# Changing an antibody Fv against an Actinomycetes response regulator

The target was a response regulator transcription factor from Actinomycetes, possibly a single domain of it: MAITSGYRRDPGPTPVAGGIHPRSDAEALTERELDGLRLIGRGATNTEIGQELYISEGTVKTHVGRIFSKLGLRDRAAAVVFAFDHGLVRPES

The starting Fv, numbered sequentially along each chain, was: VH: QVQLKESGPGLVAPSQSLSITCTVSGFSLTSAVVHWVRQPPGKGLEWLGMMTAGGSTYYNSALKSRLSISKDNSKSQVFLKMNSLQTDDTAMYYCASMLYGSPPALYYWGQGTSVTVSS VL: DIVMTQSPSSLAMSVGQKVTMNCKSSQSLFLRLYQQNALAWYQQKPGQSPKLLIYFASTRESGVPDRFIGSGSGTDFTLTISSVEAEDLADYFCQQKHSYTSTFGGGTKVEIK

The predicted pose of the binder on its target:
Amino acid sequence: MAITSGYRRDPGPTPVAGGIHPRSDAEALTERELDGLRLIGRGATNTEIGQELYISEGTVKTHVGRIFSKLGLRDRAAAVVFAFDHGLVRPES
Amino acid sequence: QVQLKESGPGLVAPSQSLSITCTVSGFSLTSAVVHWVRQPPGKGLEWLGMMTAGGSTYYNSALKSRLSISKDNSKSQVFLKMNSLQTDDTAMYYCASMLYGSPPALYYWGQGTSVTVSS
Amino acid sequence: DIVMTQSPSSLAMSVGQKVTMNCKSSQSLFLRLYQQNALAWYQQKPGQSPKLLIYFASTRESGVPDRFIGSGSGTDFTLTISSVEAEDLADYFCQQKHSYTSTFGGGTKVEIK
């Protein structure tokens, strides 16, 4: 996978190979949306997400809504489960 | 290669406003987070504020009422405005940046522009 | 705003000695996305702009010599120069980038005697 222009990242728990795709083939998560989903899975609030991604809380709410819509998730708890089920986050130890 | 260069007025009278331009090359402002930092002579670094790639702004709480950051993406310029200058606003003023998505740190710094507030 | 406290404010060392300086934050700097601390160290040589040395508390930026060692986590961080050289004469600053409003420590001046 080509490195996206403008990103510099240390390796982390990112071995989610091939990305996360919505139920439709045409609706893949963007890299920003994927980072947002990882943060949700790690228990971040919208404020914390905005601070780590350098975006406003209003933009966070928009991104979270798009993530939920693309993945068919009804709420934040479902998004946390989804993140663990797809290896976006790992339990400690 | 990324370069930042500050351009400012040099000398400003007390109670007037400061305007400084940071001109950026080597990356698009739509992909960058830009910070403003100042340093009074012989003293440390003071963070003033930042602008996200999307254009949201955040400021040092002690100075917030006097500061405004804006940008013109097409000219690759970021602007700092500070109102109601006093002599203790005399400092070197820097812009510094990181590419959006990078680990948080200020990777690129301008050379700074000196501002003296004097009657 | 997160308060950053640096110590000592200054020190003087002979070439080859170990330099240690500390940085404390008023709250944790841990980032959930990166699983790392949002703490950076900068070197500012006389008459120059600051230069990034270390990010994520312990990761050296490209081109930074191995003698510069960052450590610590949470609220307590250390920059060590394992064997100081004459060119290391500078001011050193820590910075948190955990919150929207960033802050610098007060700095440590390193002199070579």

All structures and outcomes here are computed predictions, and none has been checked by experiment.

## Light L33A

Light L33A, in CDR-L1, was computed to be strongly unfavorable, leaving no reliable binding pose. The leucine had rested against target D35, R38 and L39, while its backbone hydrogen-bonded to R42 and E52. Alanine keeps that backbone, so the loss of nonpolar bulk against the helix was the likely cause.

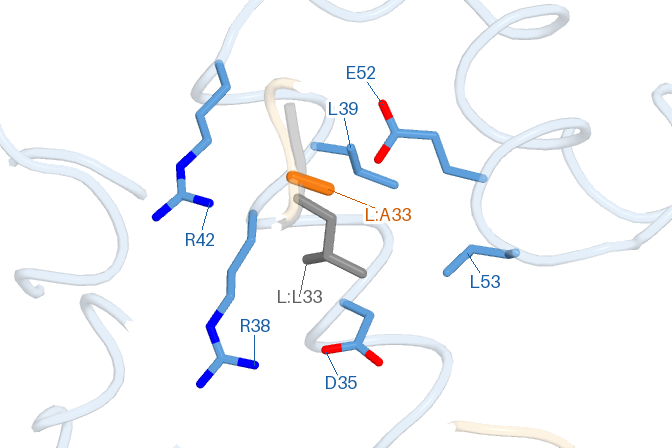
Light L33A overlaid on the template's pose near target D35, R38 and L39, with the old side chain gray, the new one orange and target residues blue. Only one of the repeated predictions is pictured each time, with dashes for its possible hydrogen bonds; the discussion ignores those that don't recur across predictions.

## Heavy G101H

The heavy G101H mutant came out as roughly neutral. Neither residue at this CDR-H3 position touched the target consistently. The pose moved, and heavy Y100 lost its hydrogen bond to target R32, while heavy P104 and the light K97 backbone lost contact with target Y54. Those losses apparently cost little, and the starting design remained the template.

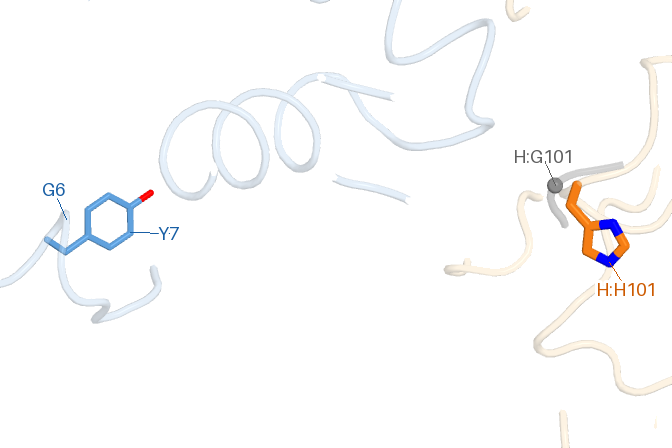
Heavy G101H with target G6 and Y7.

## Light R32A

Replacing light R32 with alanine was computed to be highly unfavorable. This CDR-L1 arginine had lain along target R42, G43 and A44, formed a salt bridge with E48 and hydrogen-bonded to the R42 backbone. Its own backbone bonded to R42 and E52. The mutant had no dependable pose, perhaps because a methyl group covered too little of this surface.

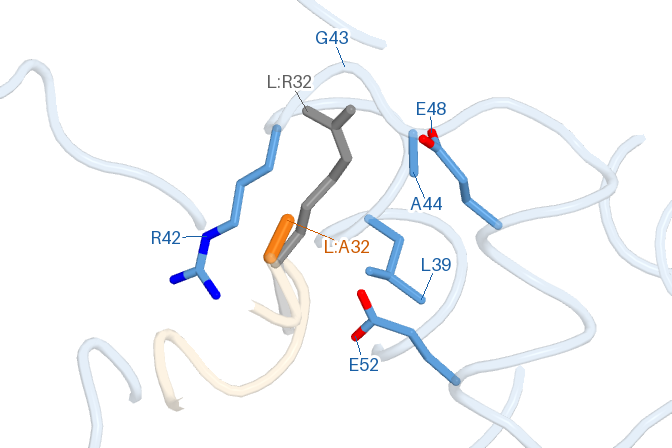
Light R32A overlaid on the template's pose, beside target R42, A44 and E48.

## Light R32N/S99F

Together, light R32N/S99F were also predicted to be very unfavorable, and the complex could not be modelled with confidence. Asparagine is short and polar, a poor substitute for arginine's long stem along target R42 to A44. In CDR-L3, a bulky phenylalanine replaced a serine that had only grazed target Q51. Either change could have been responsible.

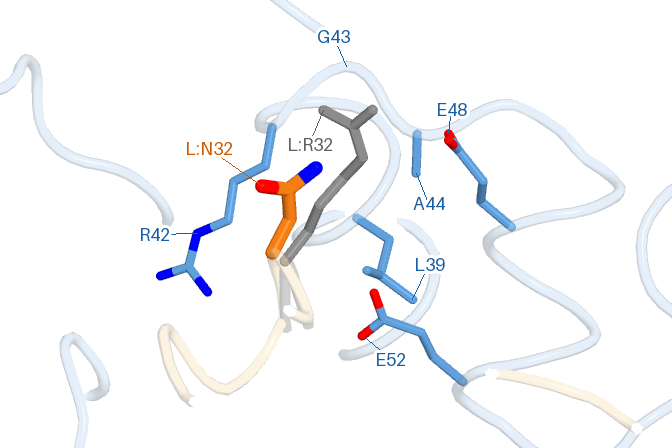
Light R32N overlaid on the template's pose, near target R42, A44 and E48.

## Heavy Y58A

Heavy Y58A was computed to be sharply unfavorable, with no convincing pose. The CDR-H2 tyrosine had only brushed target I55 and S56, so direct contacts hardly explain the result. Its ring may have supported neighboring binder residues.

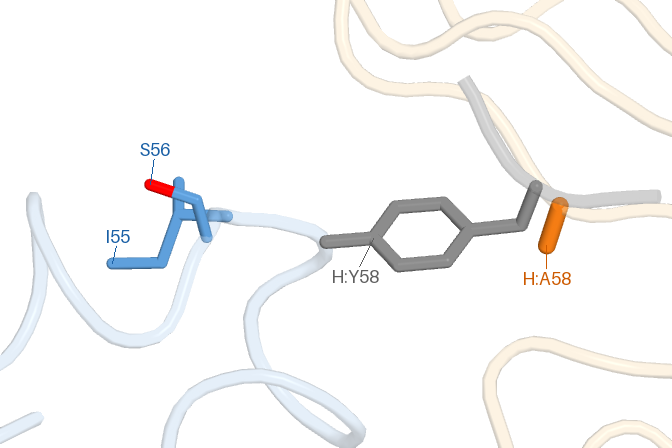
Heavy Y58A next to target I55 and S56.

## Heavy S56R/Y100F

For heavy S56R/Y100F, the prediction was strongly unfavorable and the pose uncertain. Heavy Y100, in CDR-H3, had leaned against target R32 and hydrogen-bonded to it, and phenylalanine lacks the hydroxyl. In CDR-H2, a long, charged arginine replaced a serine that just reached target S56. Since the G101H mutant had lost the same hydrogen bond at little cost, that bond alone seems an insufficient explanation.

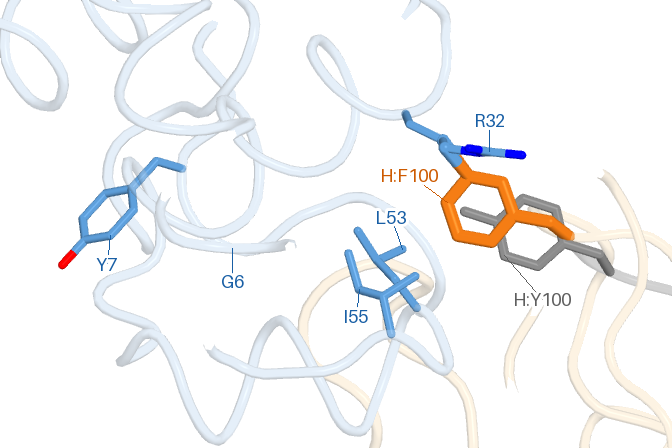
Heavy Y100F with target R32, L53 and I55.

## Light R32W

Tryptophan at light position 32 was computed to be very unfavorable, again without a trustworthy pose. It offered plenty of surface in place of arginine, but its broad, rigid ring may not have fitted beside target R42, G43 and A44. Bulk alone evidently did not suffice.

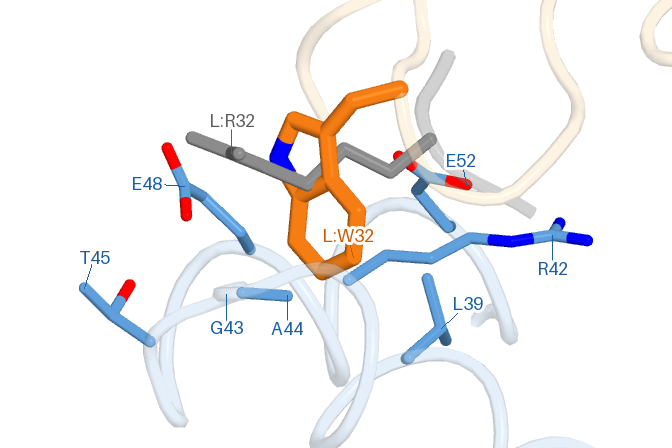
Light R32W overlaid on the template's pose, by target R42, G43, A44 and E48.

## Heavy Y107Q and light E61Y

Pairing heavy Y107Q with light E61Y gave a strongly unfavorable prediction and no settled pose. Both original residues had met target R8: the CDR-H3 tyrosine lay against it, and the CDR-L2 glutamate formed a salt bridge. An aromatic ring and a negative charge both suit arginine, but their separate contributions could not be told apart.

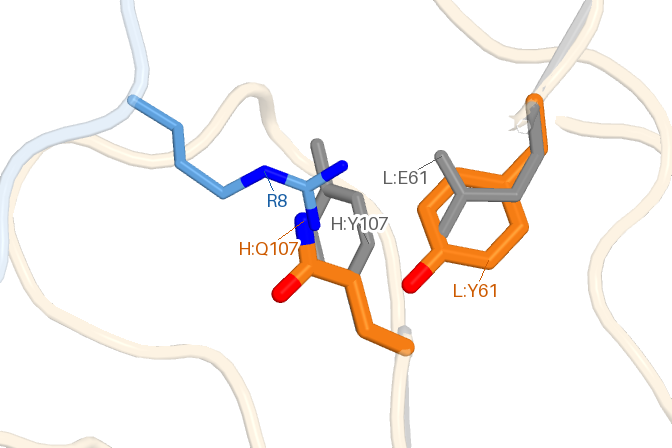
Light E61Y and heavy Y107Q overlaid on the template's pose, around target R8.

## Heavy P103G

Heavy P103G proved highly unfavorable in the computation, which found no reliable pose. The proline had made no lasting contact with the target. Swapping the most constrained residue for the most flexible one may have loosened CDR-H3.

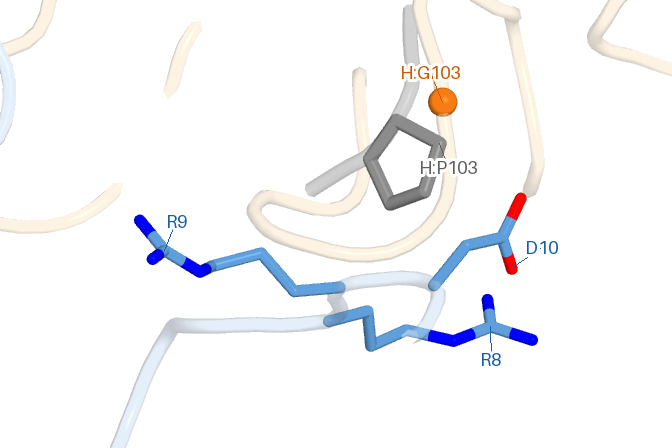
Heavy P103G overlaid on the template's pose, near target R8, R9 and D10.

## Heavy P104N

At the next position, heavy P104N was computed to be severely unfavorable, and the pose was again unresolved. This proline had sat against the ring of target Y54. Asparagine probably sacrificed both a nonpolar surface and some stiffness in the loop.

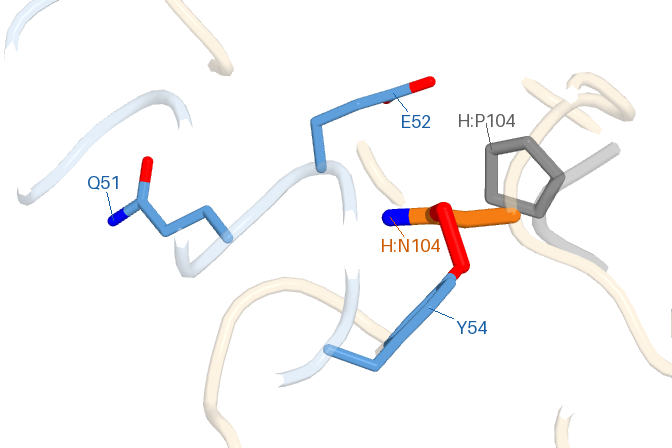
Heavy P104N beside target Q51, E52 and Y54.

## Heavy M98F

Heavy M98F was computed to be favorable and became the template. The CDR-H3 methionine had touched target Y54, a loop residue also contacted by heavy V33, M50, T52 and P104. Phenylalanine kept that contact as the pose adjusted. Its flat, rigid ring plausibly matched the tyrosine better than a flexible methionine did.

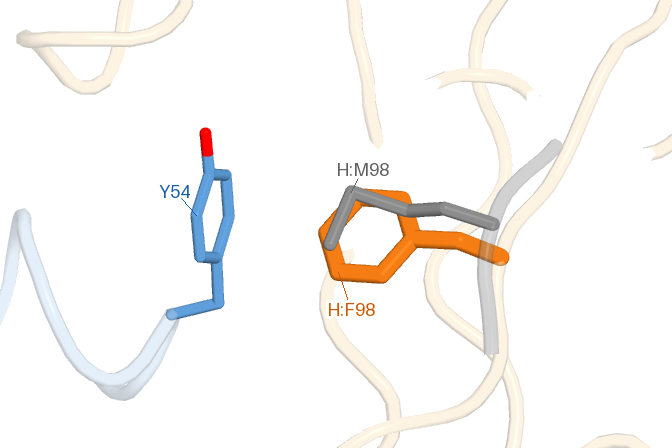
Heavy M98F against target Y54.

## Heavy V33I and light H98K

Adding heavy V33I and light H98K was predicted to be favorable, and both were carried into the template. In CDR-H1, isoleucine met target Y54 as valine had, and its extra carbon may have filled the space more snugly. In CDR-L3, lysine only skimmed target Q51, like the histidine before it. The pose shifted, and neither change can be credited alone.

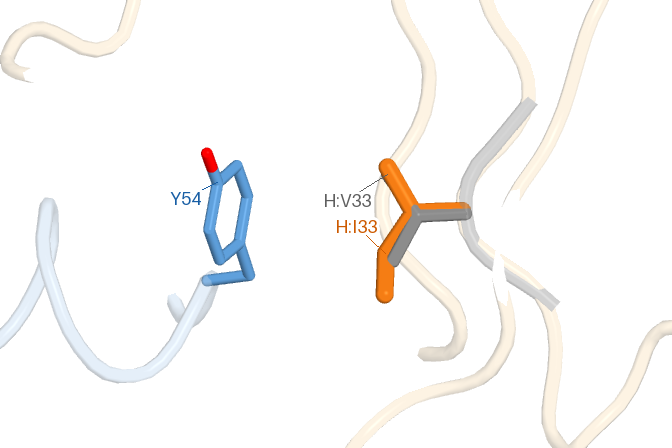
Heavy V33I at target Y54, with the previous binder overlaid on the new pose.

## Heavy L99I and light F30Y

The mutant combining heavy L99I and light F30Y was computed to be unfavorable, so the template stayed. Heavy position 99, in CDR-H3, had no persistent target contact with either residue, and light position 30, in CDR-L1, remained in marginal contact with target E52. The pose moved, but the contacts did not explain the decline.

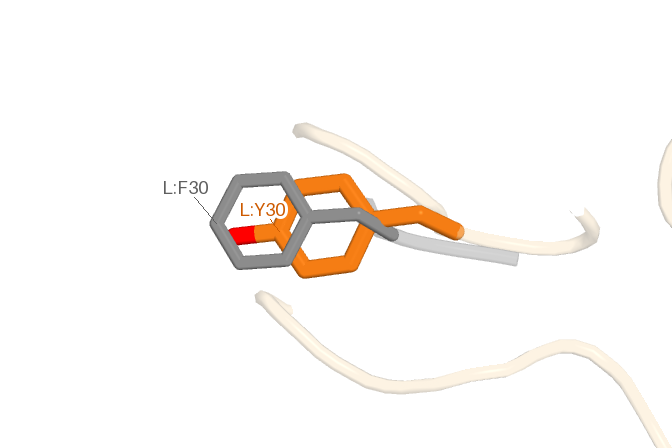
Light F30Y, with no target residue close enough to be drawn.

## Light Y100H

Light Y100H was unfavorable in the prediction and was not kept. The CDR-L3 tyrosine had covered target G50 and Q51 and hydrogen-bonded to the I55 backbone, while its own backbone bonded to Q51. In a shifted pose, histidine still touched G50 and Q51 and bonded to the backbones of G50 and I55, but the Q51 bond was gone. The smaller, more polar ring may have covered this helix end less well.

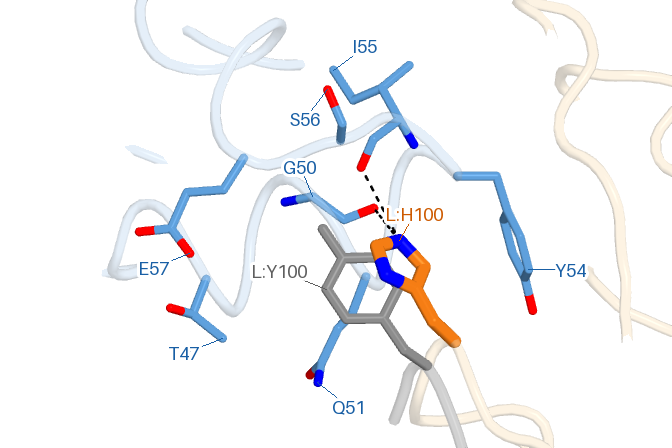
Light Y100H among target G50, Q51 and I55.

## Light R32L/N37Y

Light R32L/N37Y was computed to be favorable, and this mutant became the template. Leucine gave up arginine's salt bridge with target E48 and its bond to the R42 backbone. In an adjusted pose, it kept contact with A44 and the bonds from its own backbone to R42 and E52. Light position 37, also in CDR-L1, had no regular target contact before or after.

The positive charge was therefore dispensable here. Given the alanine, asparagine and tryptophan mutants, position 32 may prefer a medium-length aliphatic stretch, which leucine and arginine both supply. However, those mutants used an earlier template, and N37Y could have helped indirectly.

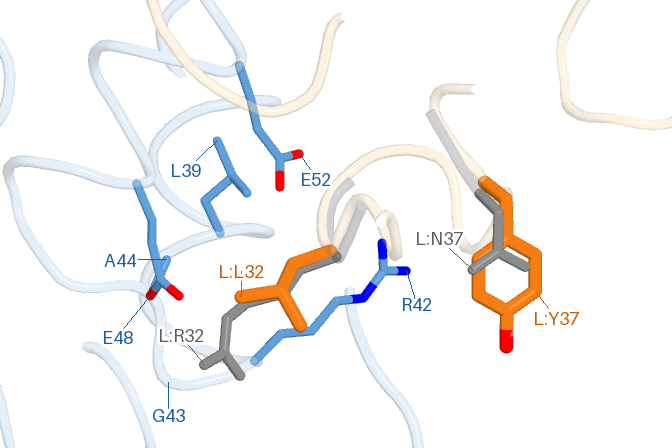
Light R32L/N37Y with target R42, A44, E48 and E52.

## Light L33V/K97R

The computed effect of light L33V/K97R was strongly unfavorable, and the template was retained. Valine touched target L39, E52 and L53 but lost leucine's contact with D35. The backbones of light positions 32 and 33 both lost their bonds to target R42, and heavy Y100 came away from target R32.

In CDR-L3, lysine had by then only grazed target Y54. Arginine lay against it and hydrogen-bonded to both Y54 and the Q51 backbone, while light Y100 gained a bond to the target E57 backbone. These gains apparently could not offset the disturbed CDR-L1, although either change might have caused the disturbance.

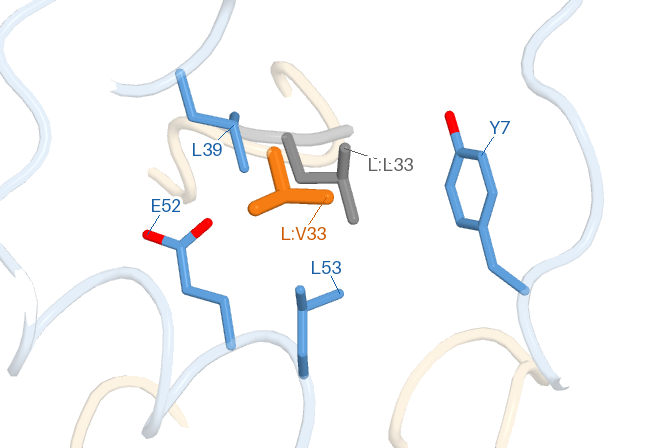
Light L33V near target L39, E52 and L53, with the previous binder overlaid on the new pose.

## The final design

The best design combined heavy V33I/M98F with light R32L/N37Y/H98K. It was computed to be far more favorable than the start, with a confidently modelled interface.

Its sequence was: VH: QVQLKESGPGLVAPSQSLSITCTVSGFSLTSAIVHWVRQPPGKGLEWLGMMTAGGSTYYNSALKSRLSISKDNSKSQVFLKMNSLQTDDTAMYYCASFLYGSPPALYYWGQGTSVTVSS VL: DIVMTQSPSSLAMSVGQKVTMNCKSSQSLFLLLYQQYALAWYQQKPGQSPKLLIYFASTRESGVPDRFIGSGSGTDFTLTISSVEAEDLADYFCQQKKSYTSTFGGGTKVEIK

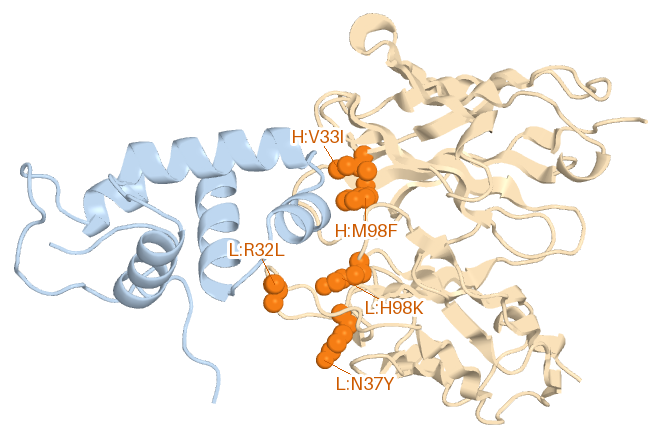
The final complex, with the target pale blue, the binder pale orange and side chains that differ from the start as orange spheres.

## What this target wants from a binder

The predictions favored a largely nonpolar pocket around target Y54, built from heavy I33, M50, T52, F98 and P104. Phenylalanine was preferred to methionine at heavy 98, and proline to asparagine at heavy 104.

They also favored a CDR-L1 whose backbone at light 32 and 33 bonded to target R42 and E52. Leucine suited both positions, reaching A44 from the first and D35 and L39 from the second. Light L31 and Q35 added contacts with target E52 and R42. Tyrosine was favored at light 100, over target G50 and Q51, and heavy Y100 remained against target R32.

The predictions argued against shortening light L33, placing very small or very bulky residues at light 32, and removing heavy Y58 or P103 merely because they made little contact. Extra hydrogen bonds were no guarantee of improvement, and the design with the best predicted binding did without the salt bridges it had started with.